# Substitutions in a nanobody designed against ZapD

The target was the cell division protein ZapD from Thioalkalivibrio.

Target sequence: MSQSLTFEQPLHERVRLLLRLEALNARFGDALESGRAFDHHEALVSLVDIYALVTRVDIKRELMGEIERQTVNLTRLANQPGIDADRFRETMDAQKRLHDALEEQAGALDHRVRGSEFFSSVRQRMALPGGAFDFDLPIYHYWLAQPNQARTELLLEWFQPLNTVAEATAQVLRYMRHSGNAEPVTAEDGYFERNLDTAHAWQLIRVTVDPALGVYPEISGGRQRFTVRFFAPGDFRERPVPAHVDVPFRLCCCAI

Starting nanobody, numbered sequentially along the chain: EVQLVESGGGLVQAGDSLRLSCTASGRISDVFKAAWFRQAPGKEREFVSVISLQTGGTDYADSVRGRFSISADSAKNTVYLQMNSLKPEDTAVYYCAVSRFFRFSFGGSQSQYDHWGQGTQVTVSS

Folding the sequences together gives this model.
Amino acid sequence: MSQSLTFEQPLHERVRLLLRLEALNARFGDALESGRAFDHHEALVSLVDIYALVTRVDIKRELMGEIERQTVNLTRLANQPGIDADRFRETMDAQKRLHDALEEQAGALDHRVRGSEFFSSVRQRMALPGGAFDFDLPIYHYWLAQPNQARTELLLEWFQPLNTVAEATAQVLRYMRHSGNAEPVTAEDGYFERNLDTAHAWQLIRVTVDPALGVYPEISGGRQRFTVRFFAPGDFRERPVPAHVDVPFRLCCCAI
Amino acid sequence: EVQLVESGGGLVQAGDSLRLSCTASGRISDVFKAAWFRQAPGKEREFVSVISLQTGGTDYADSVRGRFSISADSAKNTVYLQMNSLKPEDTAVYYCAVSRFFRFSFGGSQSQYDHWGQGTQVTVSS
């Protein structure tokens, strides 16, 4: 079904981190393309959040570790019948190139923003209730009034050190998402559960549902067992209620 | 400002090979990835191939995978598309495009690319 909504439950903190980074990168890109001052404010908000996320953890080490883990698991899969040898080689080459690029990248990821008084001032004001008002930060008001091209160039300059991290994040998640077999299932009386074979290192649960059904899933559990419960949100003014109907959905449990 | 010039297009027969080049000039230090798109008469412009200039990673549309190969020569600021085993269905104007940042996914959407070349015609006769 091409008109569907996918919900993802990470089973590890590393995967949770990567999903958050992917979402923030997408918001930055969407906001940057618009060219309007309001949207460039949102692009900057996203960029501040990305840097807050990636400076709190050693994201390069996390990504290199995940690439190494995926490489081992992909090699095991290559011993199975029906594997496309050309696609496998391409994947292994890509994994090595990403790993090497991350390893070779010098300096702290935030080096272009760390010394910027302007970036720091905006970041500080974004933490305050009411946001950045022009009377509190005239330089920011002035920047928003600049031509689209000038704002775009500065935002891209600040983003540049994140390109390899963003590429590696997307590639790691792509392999993870494609590692599972999507299957049609039904949540009887709005409920579904499954044990996960401990012989696999399960990373991500993906649930895809037709949003026209008027329900949404909550995914719970861990690497050994998970549940999916569907709820009807109504008009968003009251507590959602459990869906007491059979809900067809597609399930993908990702092990790579 | 980045300027892109494609070359290498022409008329060939089915089964032949052709190599397209895309040479970048201007402010090229900001370019993160380069791609080829193509547009056949009466059809939408479609993704062909992409290369990351940071990692060397590549991806291809399913219709050309195994037949086409993308590469880059950073010393010459040039990206190549080697097209082997050409088919009449490959007839199109081929466009080079670049992007200054990674967005969403590796490759596929035209909206990811902010500079485009003028295009070069490839015609494959049967």
């Amino acid at each position: 079904m091409s008109q569907s909504l996918t919900f993802e439950q990470p089973l590890h903190e590393r995967v949770r981190l990567l999903l958050r980074l992917e979402a923030l990168n997408a918001r930055f890109g969407d906001a940057l393309e618009s060219g309007r001052a309001f949207d460039h404010h949102e692009a900057l908000v996203s960029l501040v959040d990305i840097y807050a996320l990636v400076t709190r953890v050693d994201i390069k080490r996390e990504l290199m570790g995940e690439i190494e883990r995926q490489t081992v698991n992909l090699t095991r899969l290559a011993n199975q019948p029906g594997i496309d040898a050309d696609r496998f080689r391409e994947t292994m080459d890509a994994q090595k190139r990403l790993h090497d690029a991350l390893e070779e990248q010098a300096g702290a990821l935030d080096h272009r923003v760390r010394g910027s008084e302007f970036f720091s001032s905006v970041r500080q004001r974004m933490a305050l209730p009411g946001g950045a008002f022009d009377f509190d930060l005239p330089i920011y008001h002035y920047w928003l009034a600049q031509p689209n091209q000038a704002r775009t160039e500065l935002l891209l300059e600040w983003f540049q050190p994140l390109n390899t991290v963003a590429e590696a994040t997307a590639q790691v998640l792509r392999y993870m998402r494609h590692s599972g077999n999507a299957e049609p299932v039904t949540a009887e009386d709005g409920y579904f559960e499954r044990n996960l074979d401990t012989a696999h290192a399960w990373q991500l649960i993906r649930v895809t549902v037709d949003p026209a059904l008027g329900v949404y899933p909550e995914i719970s559990g861990g690497r050994q067992r998970f549940t999916v419960r569907f709820f009807a949100p109504g008009d968003f003014r009251e507590r959602p209620v459990p869906a007491h109907v059979d809900v067809p959905f597609r399930l993908c449990c990702c092990a790579i | 400002e980045v300027q892109l010039v494609e070359s290498g297009g022409g008329l060939v027969q089915a089964g032949d090979s052709l190599r397209l080049s895309c040479t970048a000039s201007g402010r090229i230090s900001d370019v993160f990835k380069a791609a080829w798109f193509r547009q056949a008469p009466g059809k939408e412009r479609e993704f062909v191939s992409v290369i990351s200039l940071q990692t060397g990673g590549t991806d291809y549309a399913d219709s050309v995978r195994g037949r086409f190969s993308i590469s880059a020569d950073s010393a010459k600021n040039t990206v190549y598309l080697q097209m082997n085993s050409l088919k009449p269905e490959d007839t199109a104007v081929y466009y080079c495009a670049v992007s200054r940042f990674f967005r969403f996914s590796f490759g596929g959407s035209q909206s990811q690319y902010d500079h485009w070349g003028q295009g070069t015609q490839v015609t494959v006769s049967s």

All structures and outcomes below are computed predictions, untested by experiment.

Mutant 1. F104L replaced a CDR3 phenylalanine that only grazed target N25, A26 and A170. Predicted binding was essentially unchanged. Leucine rested against target A26, apparently exchanging one minor nonpolar contact for another. The starting design remained the running best.

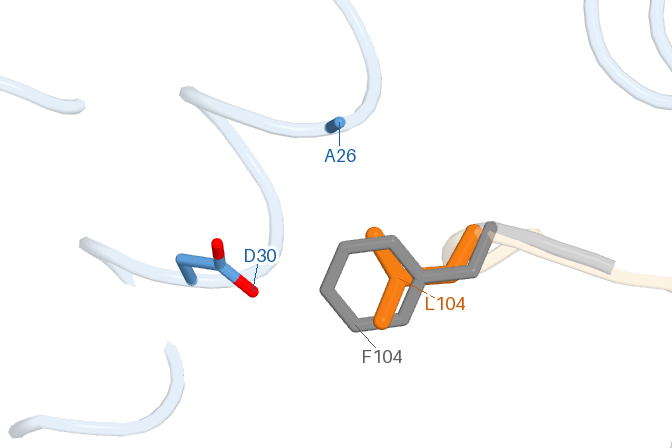
F104L near target A26 and D30, with the old side chain gray, the new one orange and target residues blue. Each close-up shows one of several predicted models, with close polar atoms joined by dashes; a bond that most other predictions lack is treated as absent in the text.

Mutant 2. F101Y added a hydroxyl to a CDR3 ring lying against target F28, G29, L32, L156 and F159. The substitution was predicted to improve binding and was carried forward. Tyrosine retained the contacts with L32, L156 and F159 and hydrogen-bonded to target E33, so it probably suited a hydrophobic patch with an acidic rim. Binder D59 also gained a salt bridge to target R174, although binder R65 approached that same positive charge.

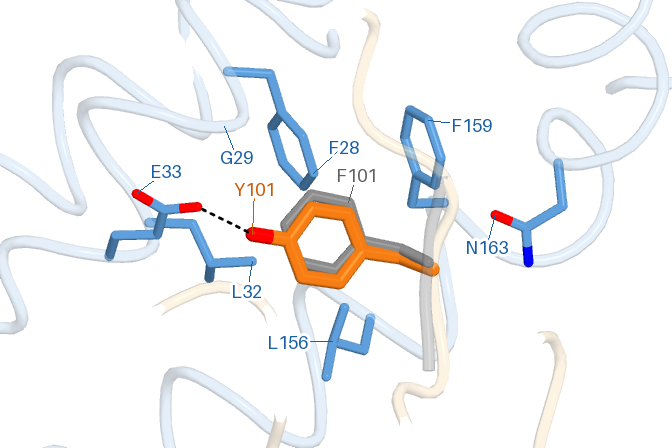
F101Y among target L32, E33, L156 and F159.

Mutant 3. R100L removed a CDR3 arginine that formed a salt bridge with target E153, lay against L156 and made a backbone hydrogen bond to N163. Predicted binding was far weaker, and the mutant was discarded. The nanobody could not be placed reliably on the target, so its contacts were unknown; loss of the charge pair was a plausible cause.

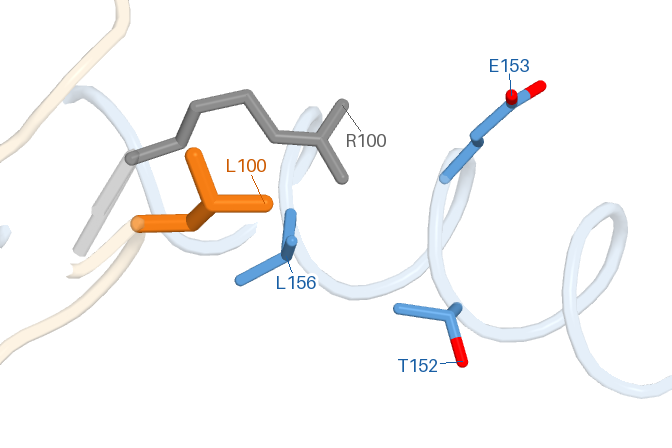
R100L with target T152, E153 and L156.

Mutant 4. G57I introduced a branched side chain in CDR2, where glycine had only brushed target R97 and E167. This was predicted to stabilize the complex, giving a new running best. Isoleucine nestled against target A94, L98 and Q171, probably covering nonpolar surface that glycine could not reach. Binder F104 also gained a backbone hydrogen bond to target N25, and binder R65 no longer lay near the like charges of target R87 and R174.

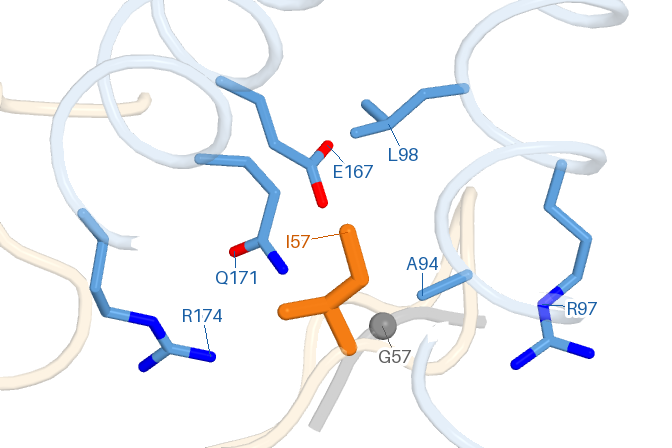
G57I beside target A94, L98 and Q171.

Mutant 5. I57S+F104L altered the isoleucine contacting target A94, L98 and Q171, and the phenylalanine now contacting target E22, A26 and, through a backbone hydrogen bond, N25. The pair was predicted to impair binding severely and was dropped. Serine scarcely reached the target, while leucine kept E22 and A26 but lost the hydrogen bond. Since F104L alone had been neutral in the starting design, the loss of hydrophobic bulk at position 57 was the likelier cause.

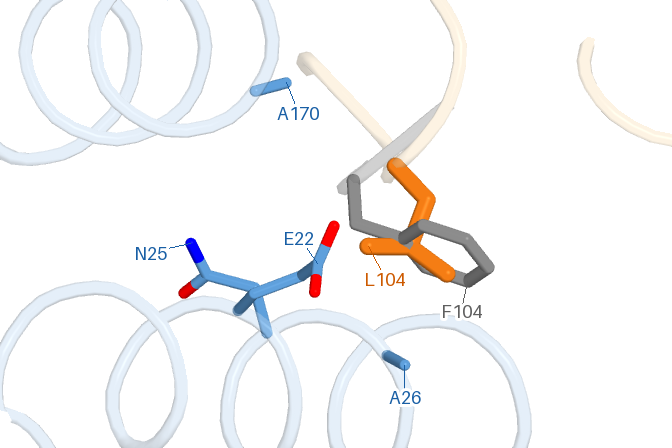
F104L with target E22, N25, A26 and A170.

Mutant 6. I57G+Y101D+F106W changed the same isoleucine, the tyrosine that covered target G29, L32, L156 and F159 and bonded to E33, and a CDR3 phenylalanine against target E167 and Q171. Predicted binding fell far below that of the running best, which was retained. Glycine made no lasting contact, aspartate merely skimmed target N163, and tryptophan lay against target E167 and R174. Vacating two hydrophobic patches probably explained much of the loss, although the three effects could not be separated.

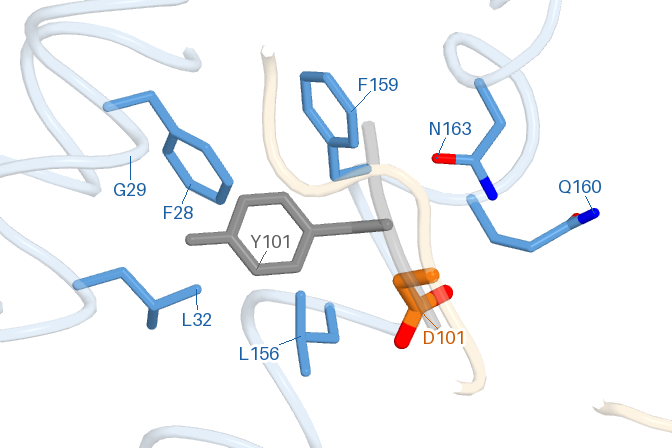
Y101D with target L32, L156, F159 and N163.

Mutant 7. Q54T+F106R replaced a CDR2 glutamine in marginal contact with target A101, T164 and E167, and the phenylalanine against target E167 and Q171. Predicted binding was stronger, and both substitutions were kept. Threonine stayed peripheral, whereas arginine formed a salt bridge with target E33. Binder R103 also gained a hydrogen bond to the backbone of target A26. Added positive charge plausibly suited this acidic surface, but neither substitution was tried alone.

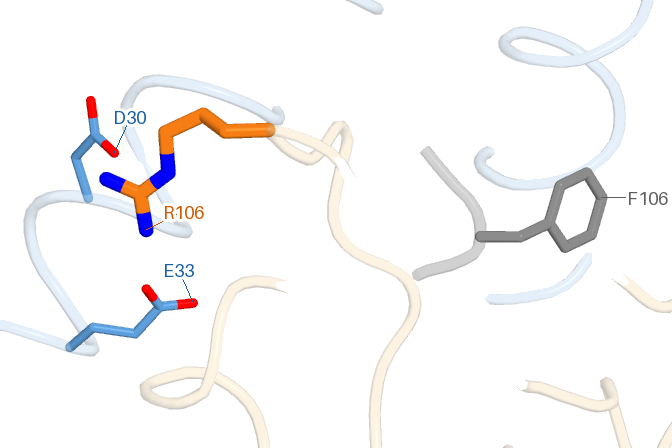
F106R near target D30 and E33, with the old binder superimposed on the new pose.

Mutant 8. T55S+F104E+Q112Y altered three sites. In CDR2, T55 hydrogen-bonded to target E167 and made a backbone hydrogen bond to target R97. In CDR3, F104 contacted target E22, N25, A166, T169 and A170, while Q112 grazed target E33. The combination was predicted to improve binding and became the running best. Serine kept the bond to E167 and touched target L98, tyrosine remained marginal, and glutamate sat near the like charge of E22. Several contacts were lost, including that of binder I57 with L98, so the contacts did not explain the gain.

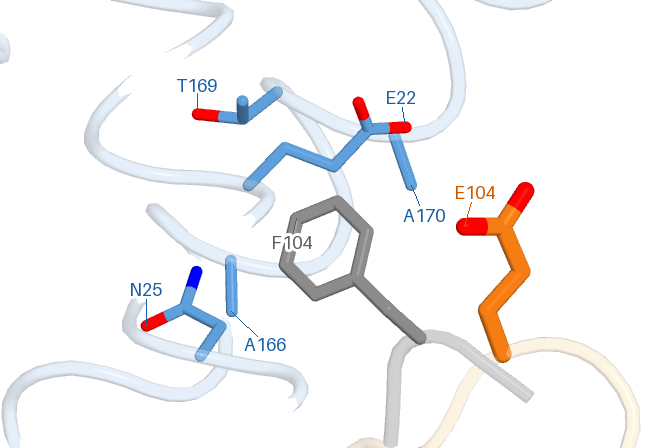
F104E with target E22, N25, A166 and A170.

Mutant 9. R100L was introduced into the current running best, where the arginine still paired with target E153 and made a backbone hydrogen bond to N163. It was predicted to destabilize the complex greatly and was not kept. Leucine leaned against target L156 but made neither polar interaction, and binder R103 lost its salt bridge to target D30. Together with mutant 3, this suggested that the arginine anchored CDR3 in a way a nonpolar side chain could not.

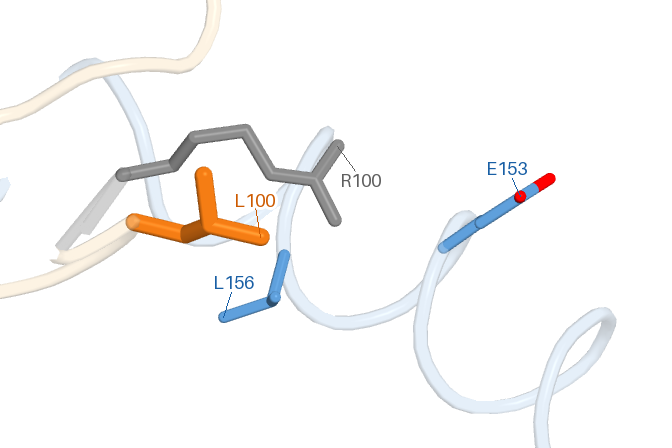
R100L beside target E153 and L156.

Mutant 10. I28T changed a CDR1 residue with no persistent target contact. Predicted binding stayed about the same, as did the running best. Threonine likewise stayed off the target, which probably made the added polarity immaterial.

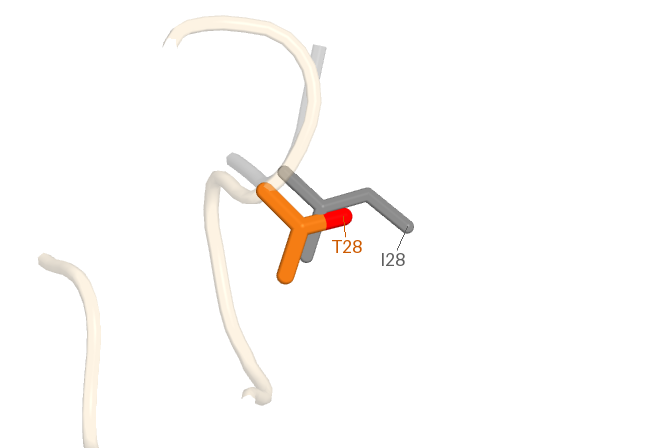
I28T, with no target residue close enough to draw.

Mutant 11. S55Y enlarged the serine that touched target L98 and hydrogen-bonded to E167. Much weaker binding was predicted, and serine was retained. Tyrosine contacted target L98, A101, T164 and E167 and hydrogen-bonded to T164, but lost the bond to E167. Both threonine and serine had made that bond, suggesting that a short hydroxyl-bearing side chain mattered more here than broader contact.

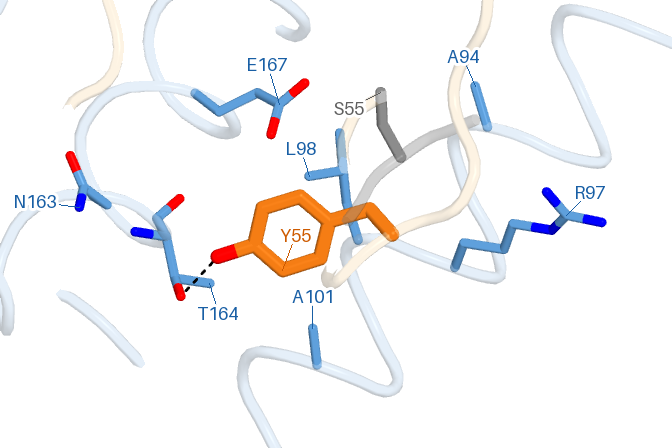
S55Y among target L98, A101, T164 and E167.

Mutant 12. D114A removed a CDR3 carboxylate that lightly touched target L156. The predicted effect on binding was negligible, and the substitution was not adopted. Alanine made no consistent contact, while binder R100 regained contact with L156. The aspartate had apparently contributed little.

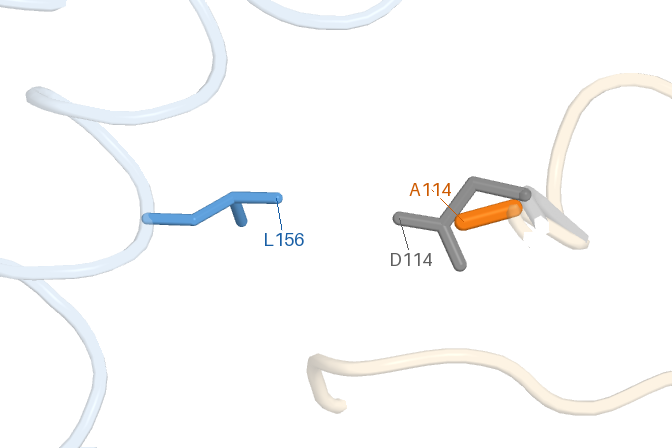
D114A near target L156.

Mutant 13. K33A shortened a CDR1 lysine that had no regular contact with the target. The complex was predicted to be about as stable as before, so the running best stood. Alanine also lacked a partner, consistent with a position outside the interface.

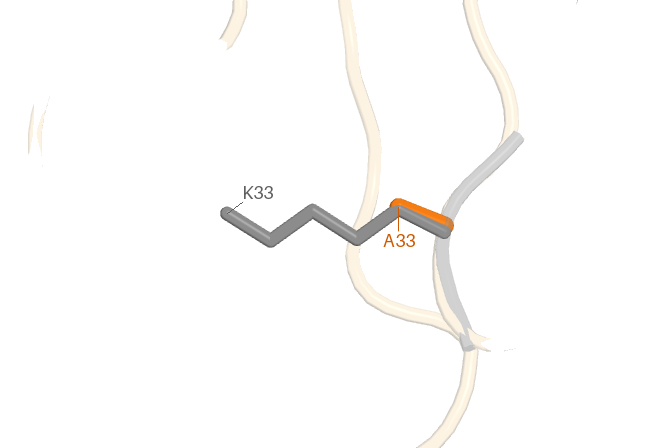
K33A, with no target residue within drawing range.

Mutant 14. A34T enlarged the next CDR1 residue, which also lay clear of the target. No appreciable change in binding was predicted, and alanine was kept. Threonine gained no contact, presumably because the target was out of its reach.

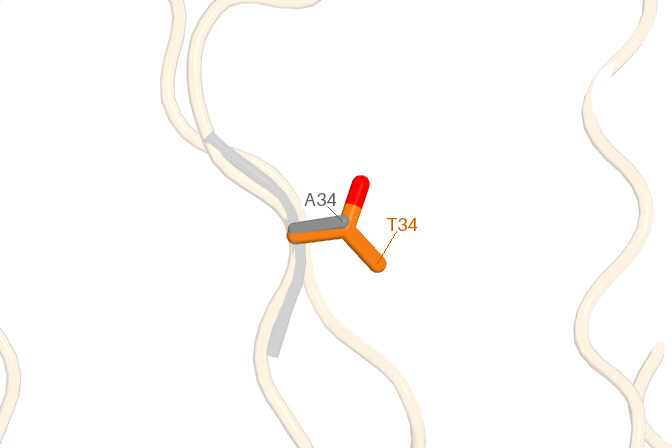
A34T, with no target residue near enough to show.

The best design overall was mutant 8, carrying Q54T+T55S+G57I+F101Y+F104E+F106R+Q112Y. Its interface was modelled with confidence, and its predicted binding was far stronger than that of the starting nanobody.

Final sequence: EVQLVESGGGLVQAGDSLRLSCTASGRISDVFKAAWFRQAPGKEREFVSVISLTSGITDYADSVRGRFSISADSAKNTVYLQMNSLKPEDTAVYYCAVSRYFRESRGGSQSYYDHWGQGTQVTVSS

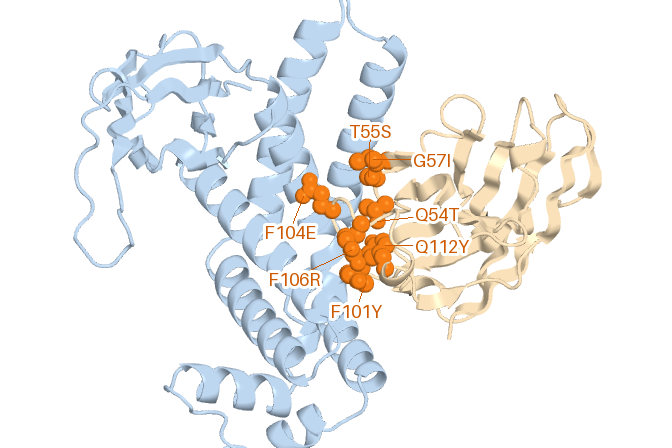
The final complex, with the target pale blue, the binder pale orange and substituted side chains as orange spheres.

On this helical surface, the predictions favored positive charge in CDR3 facing the target's acidic residues: binder R100 at target E153, R103 at D30 and E33, and probably R106 at E33. They also favored hydrophobic cover, from a tyrosine at binder position 101 spanning target L32, L156 and F159 while bonding to E33, and an isoleucine at 57 beside target A94 and Q171. Short hydroxyl-bearing side chains at binder positions 52 and 55 engaged target E167, flanked by binder F32 and F102, although positions 32, 52, 102 and 103 were never varied.

The predictions disfavored leucine at binder position 100, tyrosine at 55, and combinations that shrank residue 57 or placed aspartate at 101. Position 104 accommodated varied chemistry, and the substitutions tried at 28, 33, 34 and 114 made little difference.